A minibinder for a Paracoccus Lrp/AsnC family regulator

The target is a transcriptional regulator of the Lrp/AsnC family from Paracoccus, possibly a single domain of it. Its site spans a helix, strands and adjoining loops, mixing nonpolar and charged side chains.

Target sequence: MPDATDLRILRQLLADPDASNALLAERAGVTAASLWRRLEKMSETGVISAVQNQIDWRALGWEVQVSLRFTLDKTEPRAFDEFMAAARKVPEVTEIQTFLGSVDLRLSVIARDMAHWQQIYRDRILTLPHVSDSDALMLVSTIKDSQEMAL

The starting binder has 63 residues, with two helices joined by a loop.

Starting sequence: GWRRRALERRYESLERQLAEAYERSVAAVERAGSEDGVSPAARRRMEELLKAQFLTFRAIQRV

All structures and outcomes here are computed rather than measured, with each change judged from a predicted interface. Every variant is made from, and compared with, the best design so far, called the parent.

1. M46L, F54L and R58Q alter the second helix. M46 grazes target M138, F54 packs against target L126, V131, D133 and S134, and R58 hydrogen-bonds to the backbone of target S132. If these changes are applied, binding is predicted to go down. No reliable pose emerges; leucine may cover too little of the ring's broad patch.

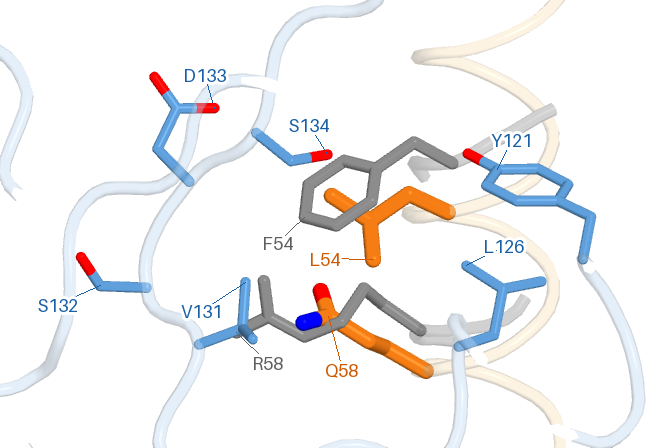
F54L and R58Q near target L126, V131 and S132, with old side chains gray, new ones orange and target residues blue. Here and below, any dashes link polar atoms that lie close in one sampled model; the discussion ignores those that don't recur across predictions.

2. Y11W and L18A alter the first helix, where Y11 rests on target R122 and L126, and L18 brushes target M114 and Q118. Predicted binding is roughly preserved, and the parent stays. W11 keeps both contacts and adds target Y121, suggesting room for a larger aromatic. Binder E8 gains a salt bridge to target R122, but binder R4 brings a like charge near that arginine and binder E15 loses its backbone hydrogen bond to target Q118.

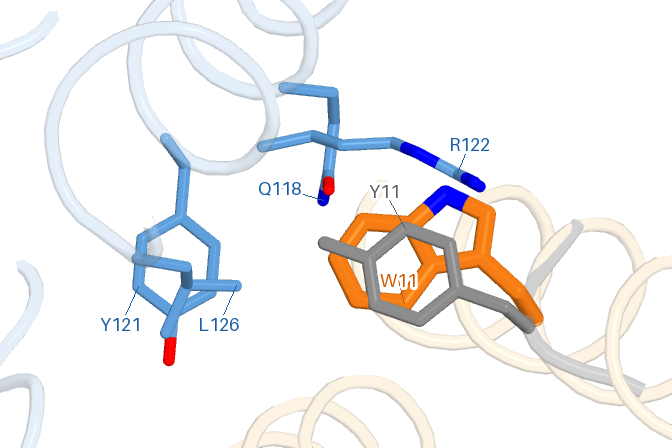
Y11W near target Y121, R122 and L126.

3. E15S and Y22N shorten two side chains. E15 contacts target Q118 and forms a salt bridge with target R122, while Y22 lies against target V64, M114 and M138. This binder is predicted to bind more weakly than the parent. Its placement is uncertain, but small, polar asparagine seems ill suited to that nonpolar patch.

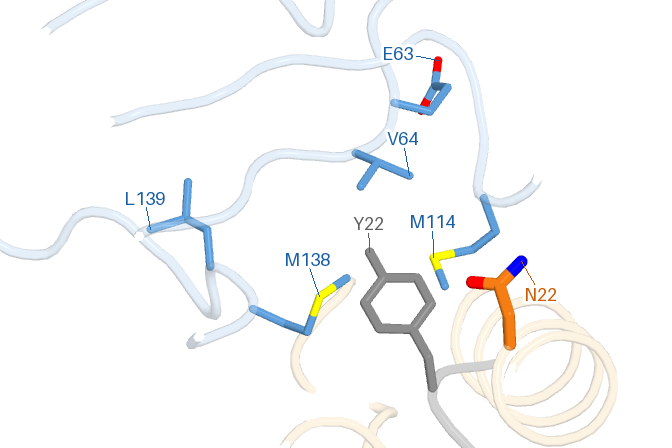
Y22N near target V64, M114 and M138.

4. Y22Q and F54Q put amides in place of the rings on the target's M114 and L126 patches. With both applied, predicted binding falls sharply. There is no dependable pose, and lost nonpolar packing at either position could be responsible.

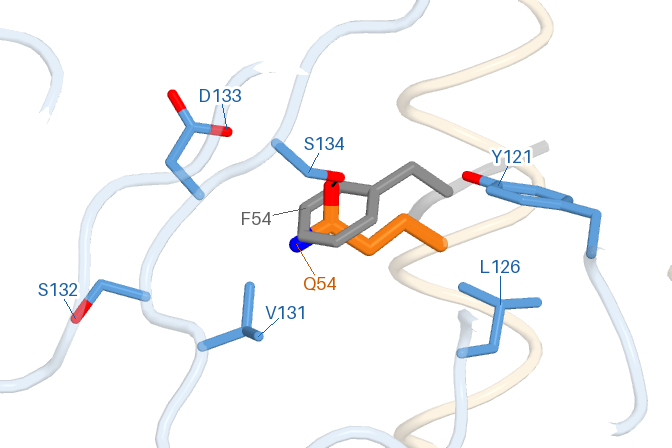
F54Q near target L126, V131, D133 and S134.

5. Y22F removes a hydroxyl from the ring on target M114, V29F enlarges a residue on target V140, and Q53K replaces a hydrogen-bond partner of target Q118. Modelled binding under these changes is impaired. Without a trustworthy pose, crowding cannot be told apart from lost polar interactions.

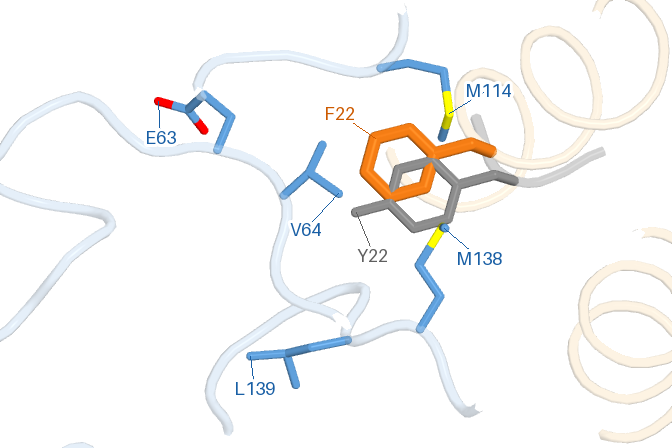
Y22F near target E63, V64 and M114.

6. Y11M replaces the ring on target R122 and L126, and A19S adds a hydroxyl where alanine meets target M114. This binder is expected to bind far more weakly than the parent. It cannot be placed reliably; flexible methionine may be a poor substitute for a flat ring.

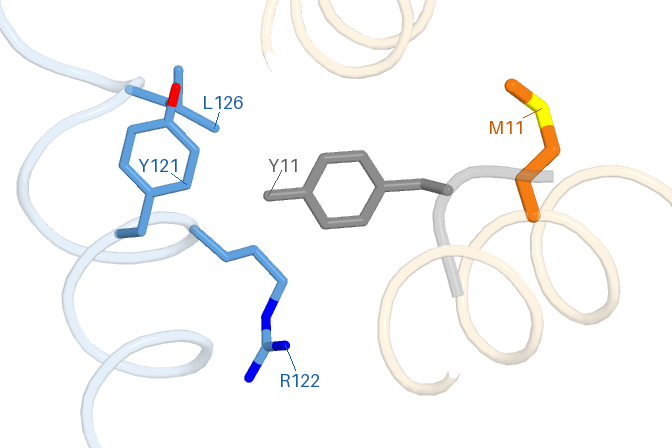
Y11M, overlaid on the parent's pose, near target Y121, R122 and L126.

7. V26K, Q53T and F54D come together. V26 has no steady contact, Q53 meets target Q118 and Y121, and F54 covers the target's L126 patch. If they are applied, predicted binding drops steeply. The pose is unresolved, but aspartate would put a negative charge beside nonpolar residues and target D133, a likely penalty.

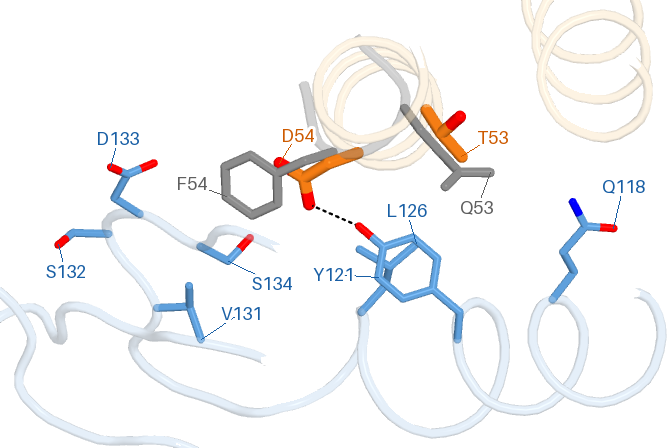
F54D and Q53T near target Q118, Y121, L126 and D133.

8. Y22F again trims the ring on target V64, M114 and M138, now with F57V, which shrinks a residue on target L126. Computed binding is greatly impaired, with no settled pose. Both variants carrying Y22F lose ground, so the hydroxyl may matter, though neither isolates it.

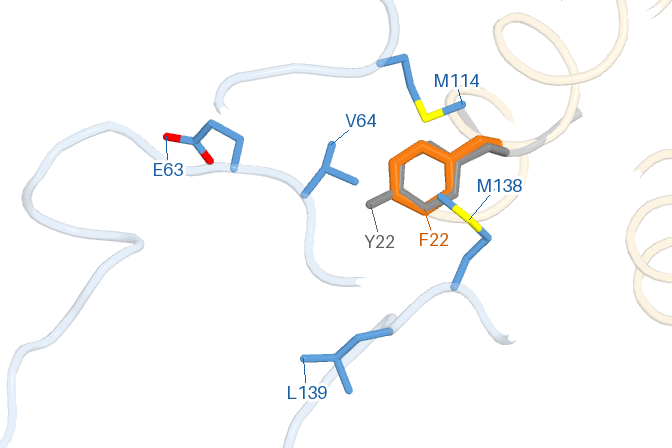
Y22F near target E63, M114 and M138.

9. Y11F, Q53M and F54M change residues lying on target R122, Y121 and L126, respectively. The variant is predicted to bind more weakly than the parent. Its contacts cannot be assigned, but the result suggests that nonpolar character alone does not replace ring shape and hydrogen bonding.

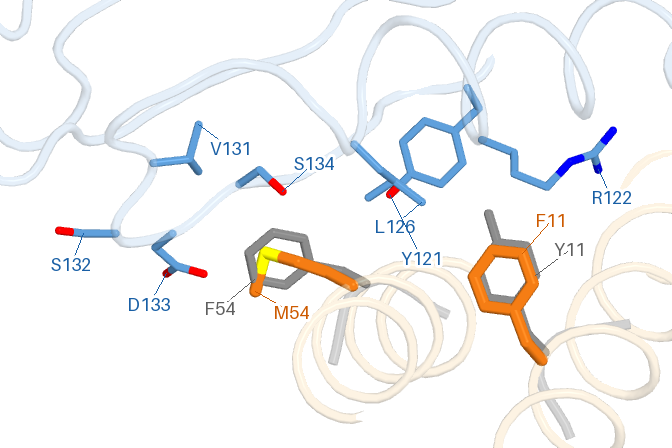
F54M and Y11F near target R122, L126 and V131.

10. A19V enlarges the residue on target M114, and L50G removes the side chain on target A136. If both are made, binding is expected to go down. V19 still meets M114, but G50 has no steady contact, and the hydrogen bond from binder E15 to target Q118 and the salt bridge from binder K51 to target D135 disappear. Glycine probably leaves a gap and loosens the helix.

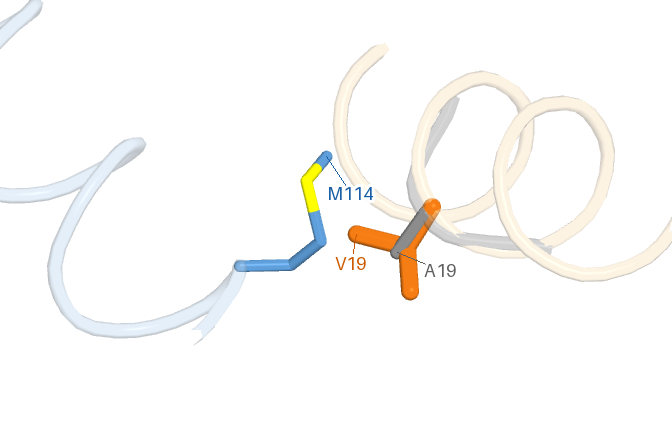
A19V near target M114.

11. Y11T, Y22W and F54I replace the rings on target R122, M114 and V131, respectively. Predicted binding under this set is severely impaired. No clear pose results; threonine and isoleucine, both branched close to the backbone, may lack the reach of the rings.

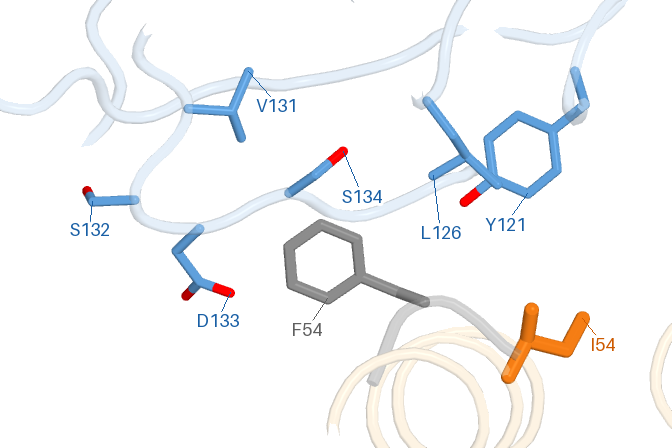
F54I, overlaid on the parent's pose, near target L126, V131 and S134.

12. L50M and F57P change residues that touch target A136 and L126, respectively. This binder is modelled as binding far more weakly than the parent, and its position is uncertain. Proline removes a ring and a backbone hydrogen-bond donor, which could distort the second helix.

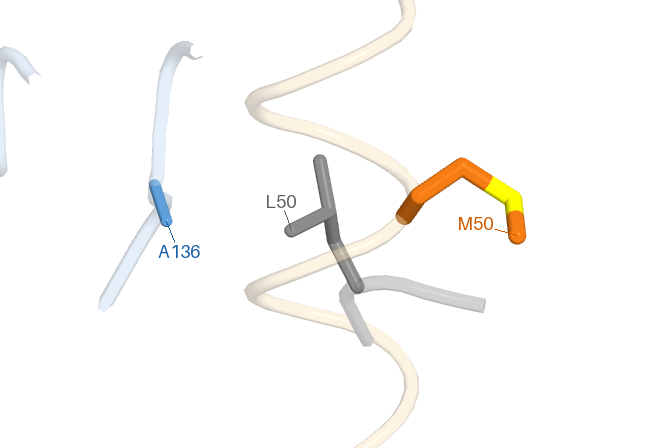
L50M, overlaid on the parent's pose, near target A136.

13. Y11E replaces the ring on target R122 and L126, while E35A removes a loop side chain that hydrogen-bonds to target S141. With these applied, predicted binding goes far down. No reliable pose is available, but any attraction between glutamate and R122 apparently fails to offset the losses.

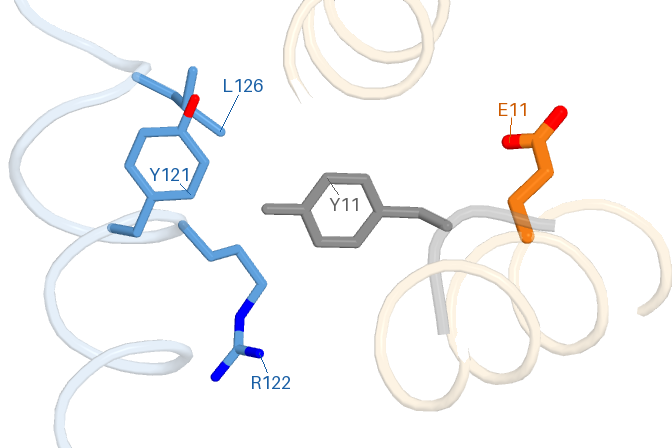
Y11E, overlaid on the parent's pose, near target R122 and L126.

14. E35P changes the same partner of target S141. K51Y replaces a lysine that forms salt bridges with target D133 and D135 and hydrogen-bonds to the backbone of target S134. Predicted binding is improved, and this variant becomes the parent. P35 only grazes S141, while Y51 hydrogen-bonds to D133. Tyrosine may suit this strand by offering a broad surface with a polar tip, though proline could also help by stiffening the loop.

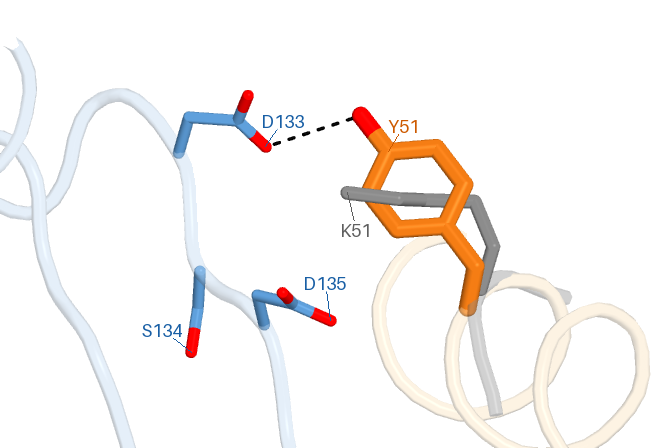
K51Y near target D133, S134 and D135.

15. V26I and R43Y change residues with no steady target contact, and P35E restores glutamate where proline grazes target S141. This binder is predicted to bind far more strongly than the parent, and replaces it. I26 and Y43 both pack against target V140, joined by binder S25 and V38, and E35 rests on S141. Binder L18 gains target M138, although binder E15 loses its salt bridge and binder A19 leaves target M114. Enclosing the nonpolar V140 is a likely source of the gain, which no single change can claim.

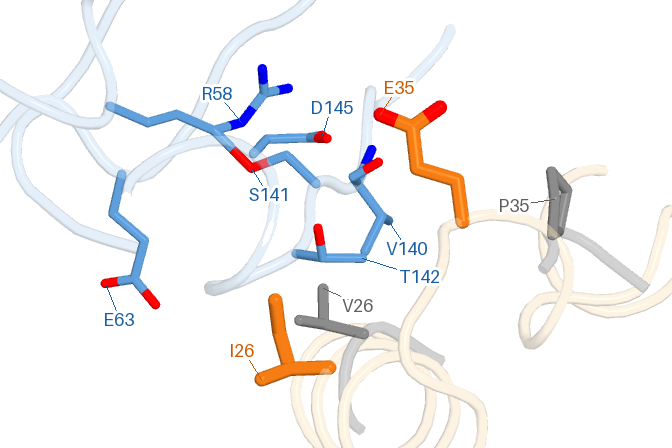
P35E and V26I near target V140, S141 and T142.

16. E15L replaces a residue on target Q118, and F57A removes a ring now lying on target R122 and L126. Computed binding under this pair is greatly impaired. The pose is unresolved, suggesting that packing around target V140 cannot make up for losses at the other end of the site.

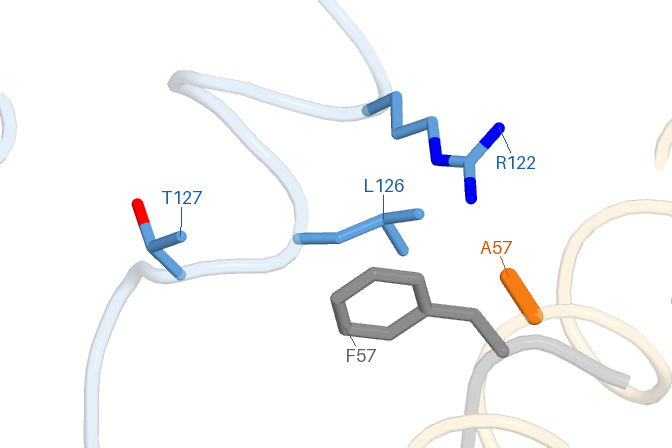
F57A near target R122, L126 and T127.

17. L18A shortens a residue packed against target M114 and M138, and E35A one on target S141. The variant is expected to bind far more weakly than the parent. A18 only brushes the target, A35 has no steady contact, binder S25 and V38 leave target V140, and binder Y22 loses a hydrogen bond to the backbone of target E63. L18A is tolerated in variant 2, so either leucine matters more in this closer fit or E35A carries much of the cost.

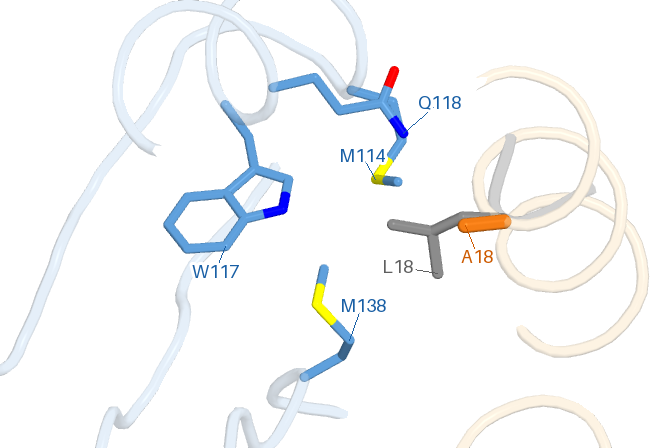
L18A near target M114, Q118 and M138.

18. E35L, E47R and F57P come together. E35 rests on target S141, E47 touches target L137 near the like-charged target D135, and F57 covers target R122 and L126. If these are applied, predicted binding falls sharply, with no dependable pose. As in variant 12, proline in the helix is a plausible cause.

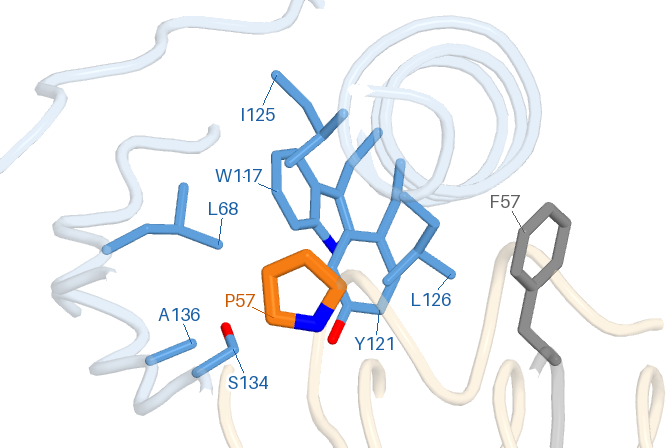
F57P, overlaid on the parent's pose, near target Y121 and L126.

19. E47R reverses the charge beside target D135, F54L replaces the ring on the target's L126 patch, and R58Q changes a residue that skims target V131 and S132. Predicted binding is greatly impaired. R47 forms a salt bridge with D135, but L54 keeps only L126, binder Y51 leaves target S134, and binder Q53 loses its hydrogen bond to target Q118. The lost contacts appear to outweigh the new charge pair.

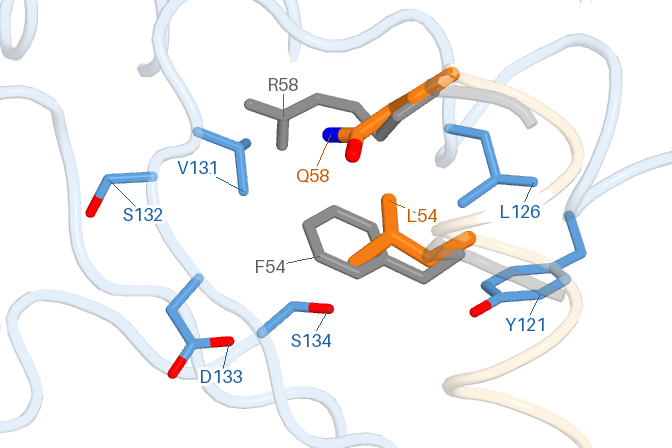
F54L and R58Q near target L126, V131, D133 and S134.

The best design is variant 15, predicted to bind far better than the start. It carries V26I, R43Y and K51Y, with position 35 back to glutamate.

Final sequence: GWRRRALERRYESLERQLAEAYERSIAAVERAGSEDGVSPAAYRRMEELLYAQFLTFRAIQRV

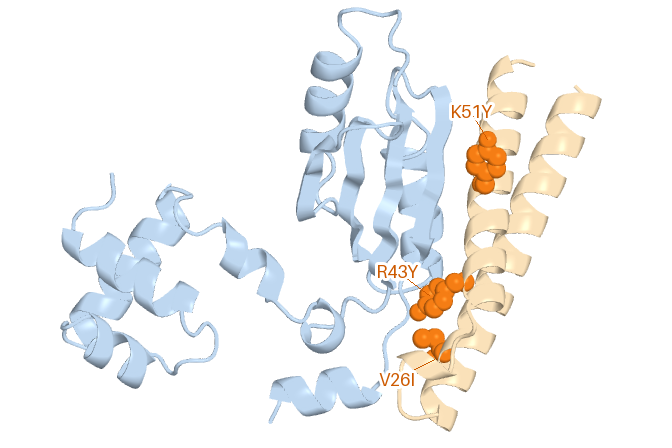
The final complex, with the target pale blue, the binder pale orange and side chains that differ from the start as orange spheres.

The predictions favor a binder with aromatic rings spread along the site: Y22 on target V64, M114 and M138, F54 across target L126, V131, D133 and S134, and Y11 and F57 on target R122 and L126. Tryptophan appears tolerated at binder position 11. Binder L18 and L50 add nonpolar packing around target M138, while I26 and Y43 help enclose target V140.

At the polar positions, the predictions favor binder Y51 beside target D133, binder E15 and Q53 beside target Q118, and binder E35 against target S141. Salt bridges seem secondary, since both improvements give some up. The changes to avoid are smaller or polar replacements for the rings, and glycine or proline in the second helix. Because every variant combines changes, each of these preferences remains an inference.